Redesigning a minibinder for a lasso peptide biosynthesis B2 protein

The target is a lasso peptide biosynthesis B2 protein from Streptomyces.

Target sequence: MHVLARVARLRVAVLRAVRRGAALATHRQALRARRDVTGSSTLCAGRYCLQRSLATALLCRMLGTWPTWCSGVRTPPFSAHARVEAEGRRVGEPADTASYRPLLTVPPTACEQAP

Starting binder: HLQPKLAPADDGNKYVFYMKDADDDDWMYLGEVDLSNIYDEEKDEYTLKIKDQNGNTVTVTATKEELKNMLNQ

Here is the predicted structure of the unmutated complex.
């Protein structure tokens, strides 16, 4: 196993650990967090959707909540995207991101443990 | 906006799909992909079958150049 594979998987495990104990974020809470992130970072306001989505989720966590962090793919052309969702809705995303099909998601813990 | 990458998994039979923001150093794991029998002669395209976190298969296409770029990251 390459060091890259271990580190990349560790990042997912860290998100799953960090979300524990958090309340479900409302769409309003997640959107406010996203706006704070994009207002404080020009990279996150632009093309850096992975950093934006991770920072948004982590800021929610610092405030006591967790949104659903999502990654997905779309073709043609082949593209990947990362975003957050709350209350079943994309948070602050253009409408065309609906075409990304989800691959890896990190929802609030309560959502995965519900029967 | 994201830069995708395919790399061999530890067991050697599968590939792992990663992504990162361009110019970033930190990759994120996305899922596992099967690269067997991926070429579609009619469309001159490669079909990637990626397992999501629930074990379901997401099927997407890539051009030869896109696939080559992902393998060479």
């Amino acid at each position: 196993m390459h060091v890259l594979a271990r580190v990349a998987r560790l990042r997912v495990a860290v998100l799953r650990a960090v979300r524990r104990g958090a309340a479900l974020a409302t769409h309003r809470q997640a959107l406010r967090a996203r706006r704070d992130v994009t207002g404080s970072s020009t990279l996150c306001a632009g093309r850096y959707c992975l950093q934006r989505s991770l920072a948004t989720a982590l800021l929610c966590r610092m405030l006591g909540t967790w949104p659903t962090w999502c990654s997905g793919v779309r073709t043609p052309p082949f593209s990947a995207h990362a975003r957050v969702e709350a209350e079943g809705r994309r948070v602050g995303e253009p409408a065309d991101t609906a075409s990304y099909r989800p691959l890896l998601t990190v929802p609030p813990t309560a959502c995965e443990q519900a029967p | 906006h994201l830069q995708p990458k395919l790399a061999p998994a530890d067991d050697g039979n599968k590939y792992v799909f990663y992504m990162k923001d361009a110019d970033d150093d930190d990759w994120m794991y996305l899922g596992e992909v099967d690269l067997s029998n991926i070429y579609d002669e009619e469309k001159d395209e490669y079909t990637l079958k990626i397992k999501d976190q629930n074990g379901n298969t997401v099927t997407v296409t890539a051009t030869k150049e896109e696939l080559k770029n992902m393998l060479n990251q």

Every structure and verdict here comes from computed predictions, and no affinity has been measured.

Round 1 tries K5→L + D10→E + M28→K. The binder's K5 rests on target L4, D10 grazes target H2, and M28 sits among target R11, V12, L15, L50 and W69. With these swaps, predicted recognition deteriorates sharply. No credible bound arrangement emerges. A lysine in that largely greasy pocket, beside an arginine, is a plausible culprit, though it is not tested alone.

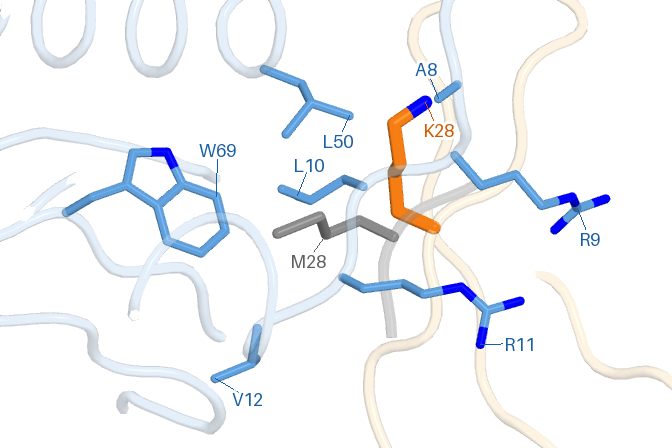
M28→K near target R11, V12, L50 and W69, with the old side chain gray, the new one orange and target residues blue. The close-ups each come from a single predicted structure, whose polar contacts are dashed; the text goes by what most predictions agree on, which may be fewer bonds.

Round 2 tries K5→I + A22→N + L30→A. The binder's K5 touches target L4, the backbone of loop residue A22 hydrogen-bonds to target Y48, and L30 leans on target L103. The trio greatly weakens modelled binding. I5 and N22 find no lasting partner, A30 hardly reaches L103, and binder D21 loses its bond to the target's C49 backbone. The damage may be cumulative.

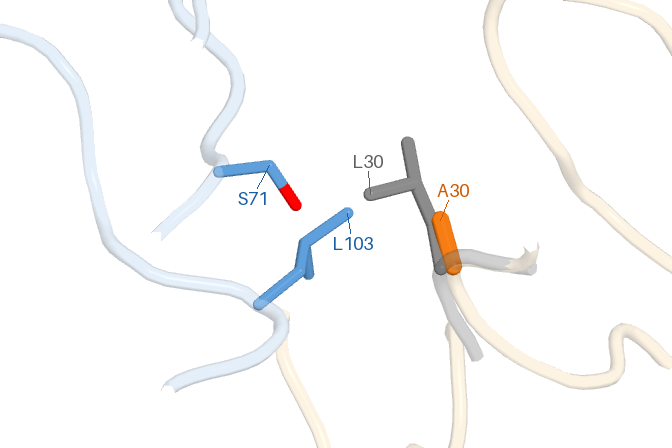
L30→A beside target S71 and L103.

Round 3 tries K5→S + L48→I + Q53→Y. In the binder, K5 meets target L4, strand residue L48 brushes target F78, and loop residue Q53 lies against target L104. Here, predicted affinity falls steeply. The complex is too uncertain for its contacts to suggest a cause.

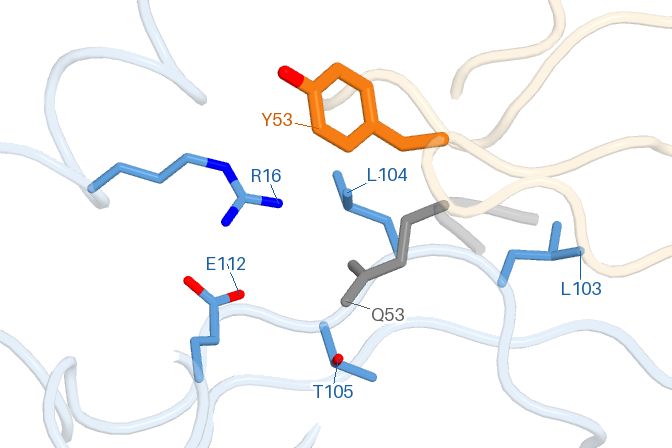
Q53→Y near target R16, L103, L104 and T105, with the variant laid onto the earlier design's pose.

Round 4 tries Q53→R alone, replacing the binder glutamine that lies against target L104. Computed binding after this swap is weaker. The arginine forms a salt bridge with target E85 and presses on P102 and T105, while binder L2, K5 and Y18 lose touch with target H81, L4 and A5, respectively. Those losses may offset the attractive new charge pair.

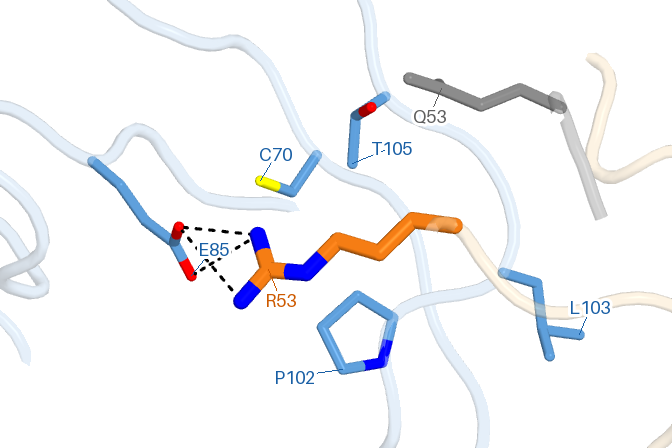
Q53→R near target E85, P102 and T105, with the old binder laid onto the new pose.

Round 5 tries A22→I + L30→V. The binder's A22 bonds through its backbone to target Y48, and L30 contacts target L103. The pair is predicted to underperform the incumbent, still the starting design. Both interactions survive, so they explain little, although binder K5 leaves target L4 and binder Y29 leaves target V12.

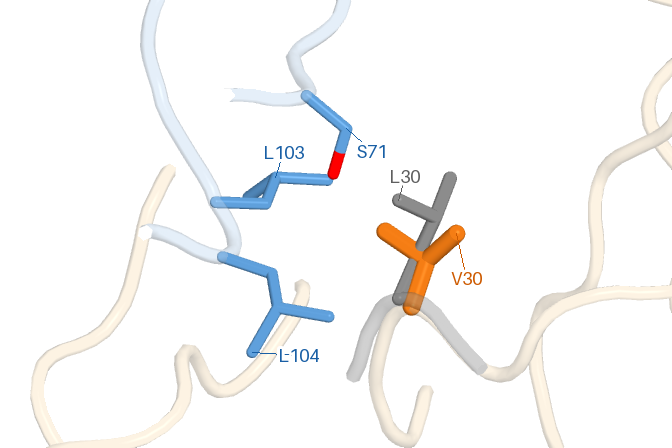
L30→V beside target S71, L103 and L104.

Round 6 tries D26→E + L30→A. The backbone of binder loop residue D26 hydrogen-bonds to target R11, and L30 sits on target L103. This variant is expected to bind about as well as the incumbent, which stays. Both positions now only skim the target, while binder L2 gains a backbone bond with target A80. Neither old contact seems essential, so L30→A alone probably does not explain round 2.

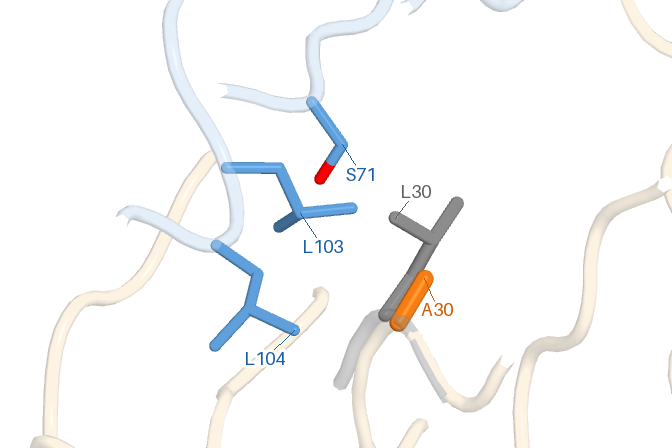
L30→A with target S71, L103 and L104.

Round 7 tries D26→G + W27→R. Both binder loop residues bond through their backbones to target R11, and W27 also covers target L4. With these swaps, modelled recognition deteriorates. R27 keeps both of the tryptophan's interactions, while G26 loses its bond. Round 6 tolerated that loss, so a floppier loop or an added positive charge near R11 may matter more.

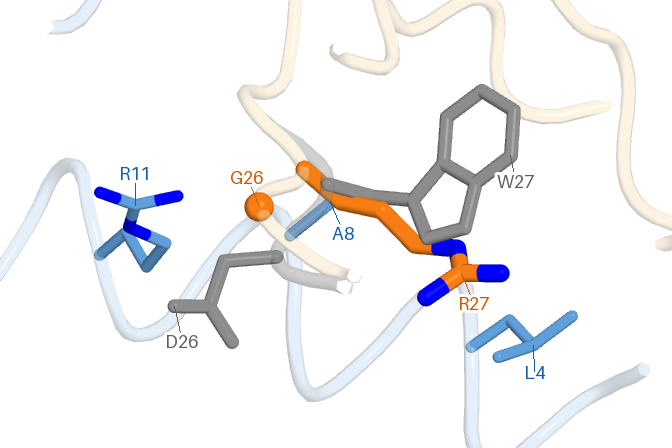
W27→R and D26→G near target L4, A8 and R11.

Round 8 tries D26→N + E66→K. The binder's D26 has its backbone bond to target R11, while E66, in the binder's helix, lies against target F78 and hydrogen-bonds to its backbone. The pair weakens predicted binding. N26 now touches target Q51, and K66 stays against F78 without the bond. Lysine cannot accept a hydrogen bond as glutamate does, which may contribute.

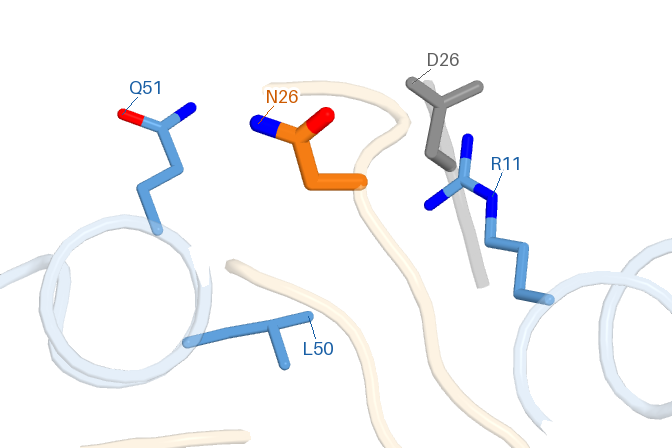
D26→N near target R11, L50 and Q51.

Round 9 tries E66→N alone, changing the binder glutamate that both touches and bonds to target F78. Computed affinity slips. The shorter asparagine scarcely reaches F78 and makes no bond. Together with round 8, this suggests the position needs both length and a hydrogen-bond acceptor.

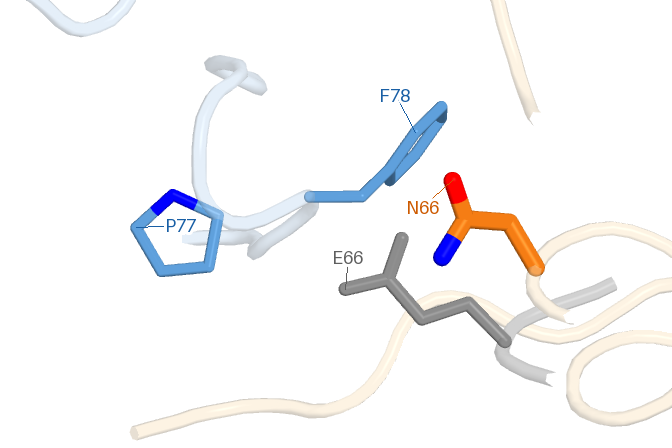
E66→N beside target P77 and F78.

Round 10 tries Y18→L. This tyrosine, on the binder's second strand, rests on A5 and A8 in the target's first helix. Predicted binding after the swap is stronger, making this the new incumbent. The leucine settles against target L4, and binder V16 gains contact with target A5. A compact hydrophobic side chain probably fits this small nonpolar patch better than a bulky ring.

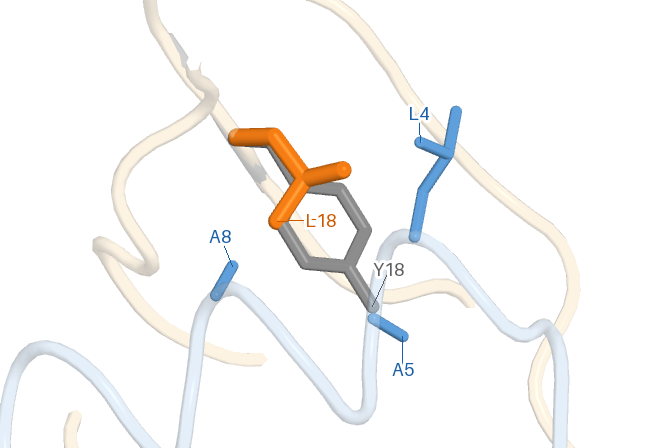
Y18→L against target L4, A5 and A8.

Round 11 tries P4→Q + V16→A. P4, on the binder's first strand, touches target F78, and V16 touches target A5. The pair is predicted to outperform the incumbent and is carried forward alongside L18. Q4 spreads across target F78, S79 and A80 and hydrogen-bonds to the A80 backbone, while A16 mostly withdraws from A5. Glutamine offers a hydrogen-bond donor that proline lacks, a plausible benefit, though the two swaps share the credit.

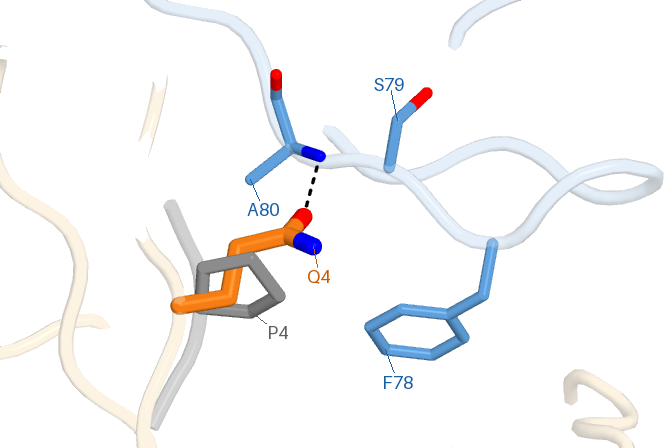
P4→Q along target F78, S79 and A80.

Round 12 tries D21→A + A22→Y + A62→V. The binder's D21 nestles against target Y48, L50 and Q51 and hydrogen-bonds to the backbone of C49, L50 and Q51. Binder A22 grazes target Y48, and A62 grazes target F78. This variant is expected to bind far more loosely. Y22 and V62 add nonpolar contact, but A21 retains only a touch on Y48. A carboxylate is well suited to gathering consecutive backbone NH groups, so losing it is the likeliest cause.

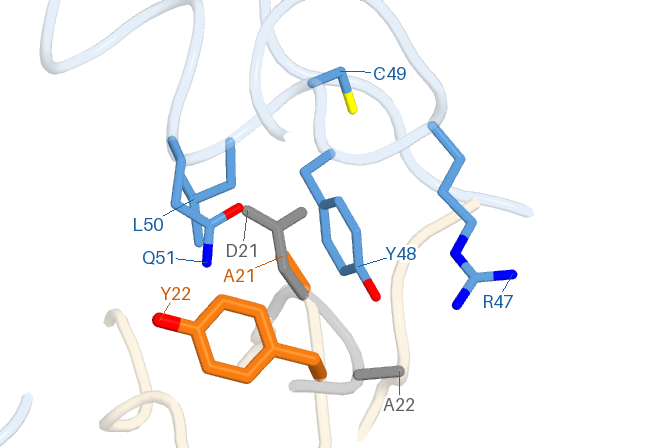
D21→A and A22→Y beside target R47 through Q51.

Round 13 tries Y29→I. This tyrosine, on the binder's third strand, lies across target A8, R9 and V12 and hydrogen-bonds to R9. With the swap, predicted recognition deteriorates. Isoleucine keeps A8 and R9 but gives up V12 and the bond, and binder D52 loses its hold on target L104. Unlike position 18, this site seems to need tyrosine's reach and polar tip.

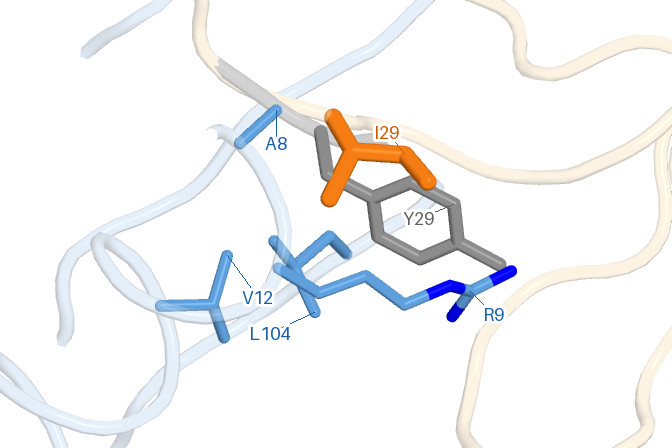
Y29→I near target A8, R9, V12 and L104.

Round 14 tries Q3→D + N37→G + Q53→R. Binder Q3 and N37 have no consistent target partner, and Q53 now only brushes target R9, V12, R16 and L104. The trio strengthens modelled binding, and all three swaps enter the incumbent. D3 and G37 remain off the interface. R53 pairs with target E85, makes backbone bonds with P102 and L103, and rests on P102 and T105, despite nearby positive R83. Binder P8 also gains a backbone bond with target H2. Since Q53→R alone lost in round 4, any benefit apparently depends on its companions or the intervening swaps.

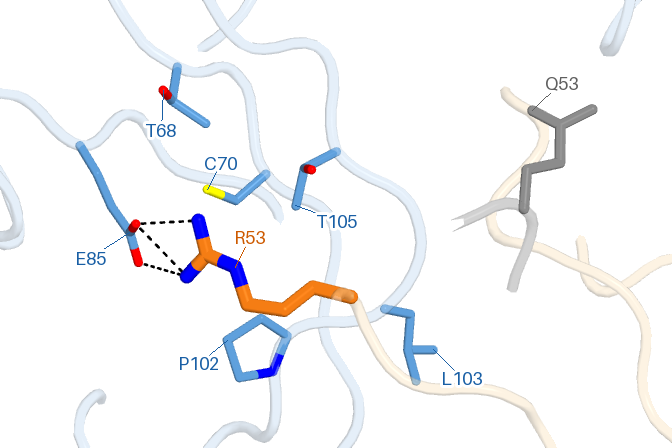
Q53→R near target E85, P102, L103 and T105, with the old binder laid onto the new pose.

Round 15 tries K5→E + A7→V + D23→E. On the binder's first strand, K5 touches target L4 and A7 touches target H2, while loop residue D23 hydrogen-bonds to target Y48. Here, computed affinity drops sharply. V7 and E23 preserve their contacts, but E5 drifts from L4, and the backbone bonds from binder P8 to target H2 and binder L30 to target L104 vanish. The first strand may be poorly seated, though no single swap can be blamed.

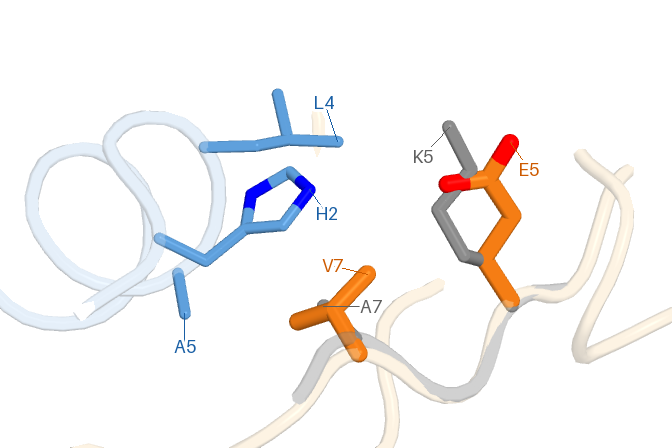
A7→V and K5→E near target H2, L4 and A5.

Round 16 tries A7→S + M70→I. The binder's A7 sits on target H2, and M70, in its helix, sits on target F78. Predicted binding after these swaps is weaker. I70 still meets F78 and S7 bonds to the target's M1 backbone, but binder P8 and D10 lose their bonds to target H2 and M1, respectively. As in round 15, a looser grip on the start of the target chain may be responsible.

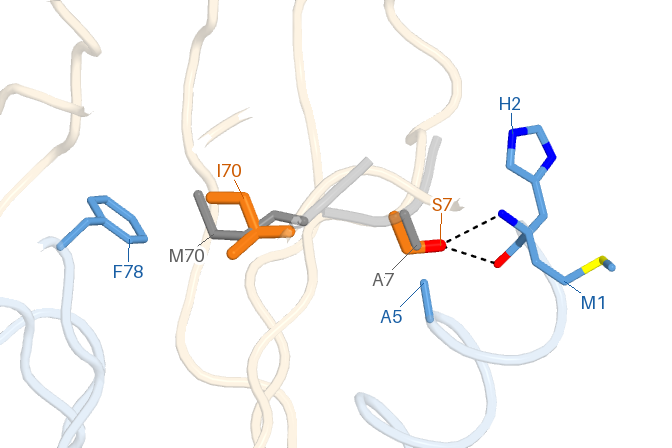
A7→S and M70→I with target M1, H2, A5 and F78.

The best design is the one from round 14, carrying Q3→D + P4→Q + V16→A + Y18→L + N37→G + Q53→R. It is predicted to bind far better than the starting design, with a confidently modelled interface.

Final binder: HLDQKLAPADDGNKYAFLMKDADDDDWMYLGEVDLSGIYDEEKDEYTLKIKDRNGNTVTVTATKEELKNMLNQ

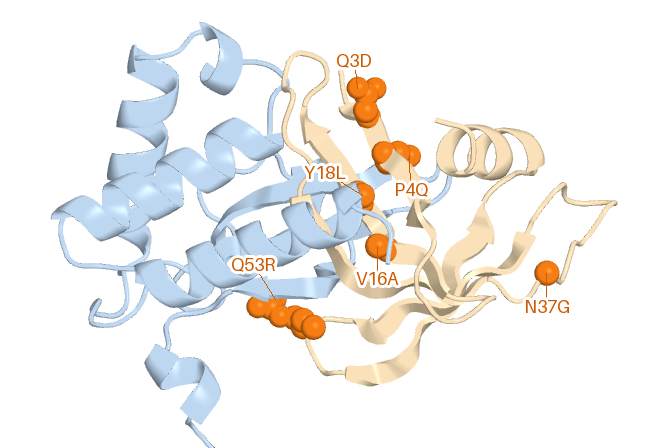
The final complex, with the target pale blue, the binder pale orange and side chains that differ from the start as orange spheres.

What does this target want? Single swaps give the clearest evidence: the predictions favor a compact leucine at binder position 18 against target L4 and A5, a tyrosine at 29 reaching target R9 and V12, and a glutamate at 66 bonding to the target's F78 backbone.

With less certainty, they favor aspartate at binder position 21 for the target's C49 to Q51 backbone, methionine at 28 for the pocket around target V12, L50 and W69, and glutamine at 4 beside target F78 and A80. Binder F17, L48, V60 and M70 supply a nonpolar surround for target F78. Arginine at 53 reaches target E85, but is favored only in the final combination.

The predictions discourage trading the polar anchors at binder positions 21, 29 and 66 for side chains that cannot make their bonds, putting positive charge at 27 or 28, and disturbing K5 or A7. Every change at 27, 28, 5 or 7 accompanies a loss, though always alongside other swaps.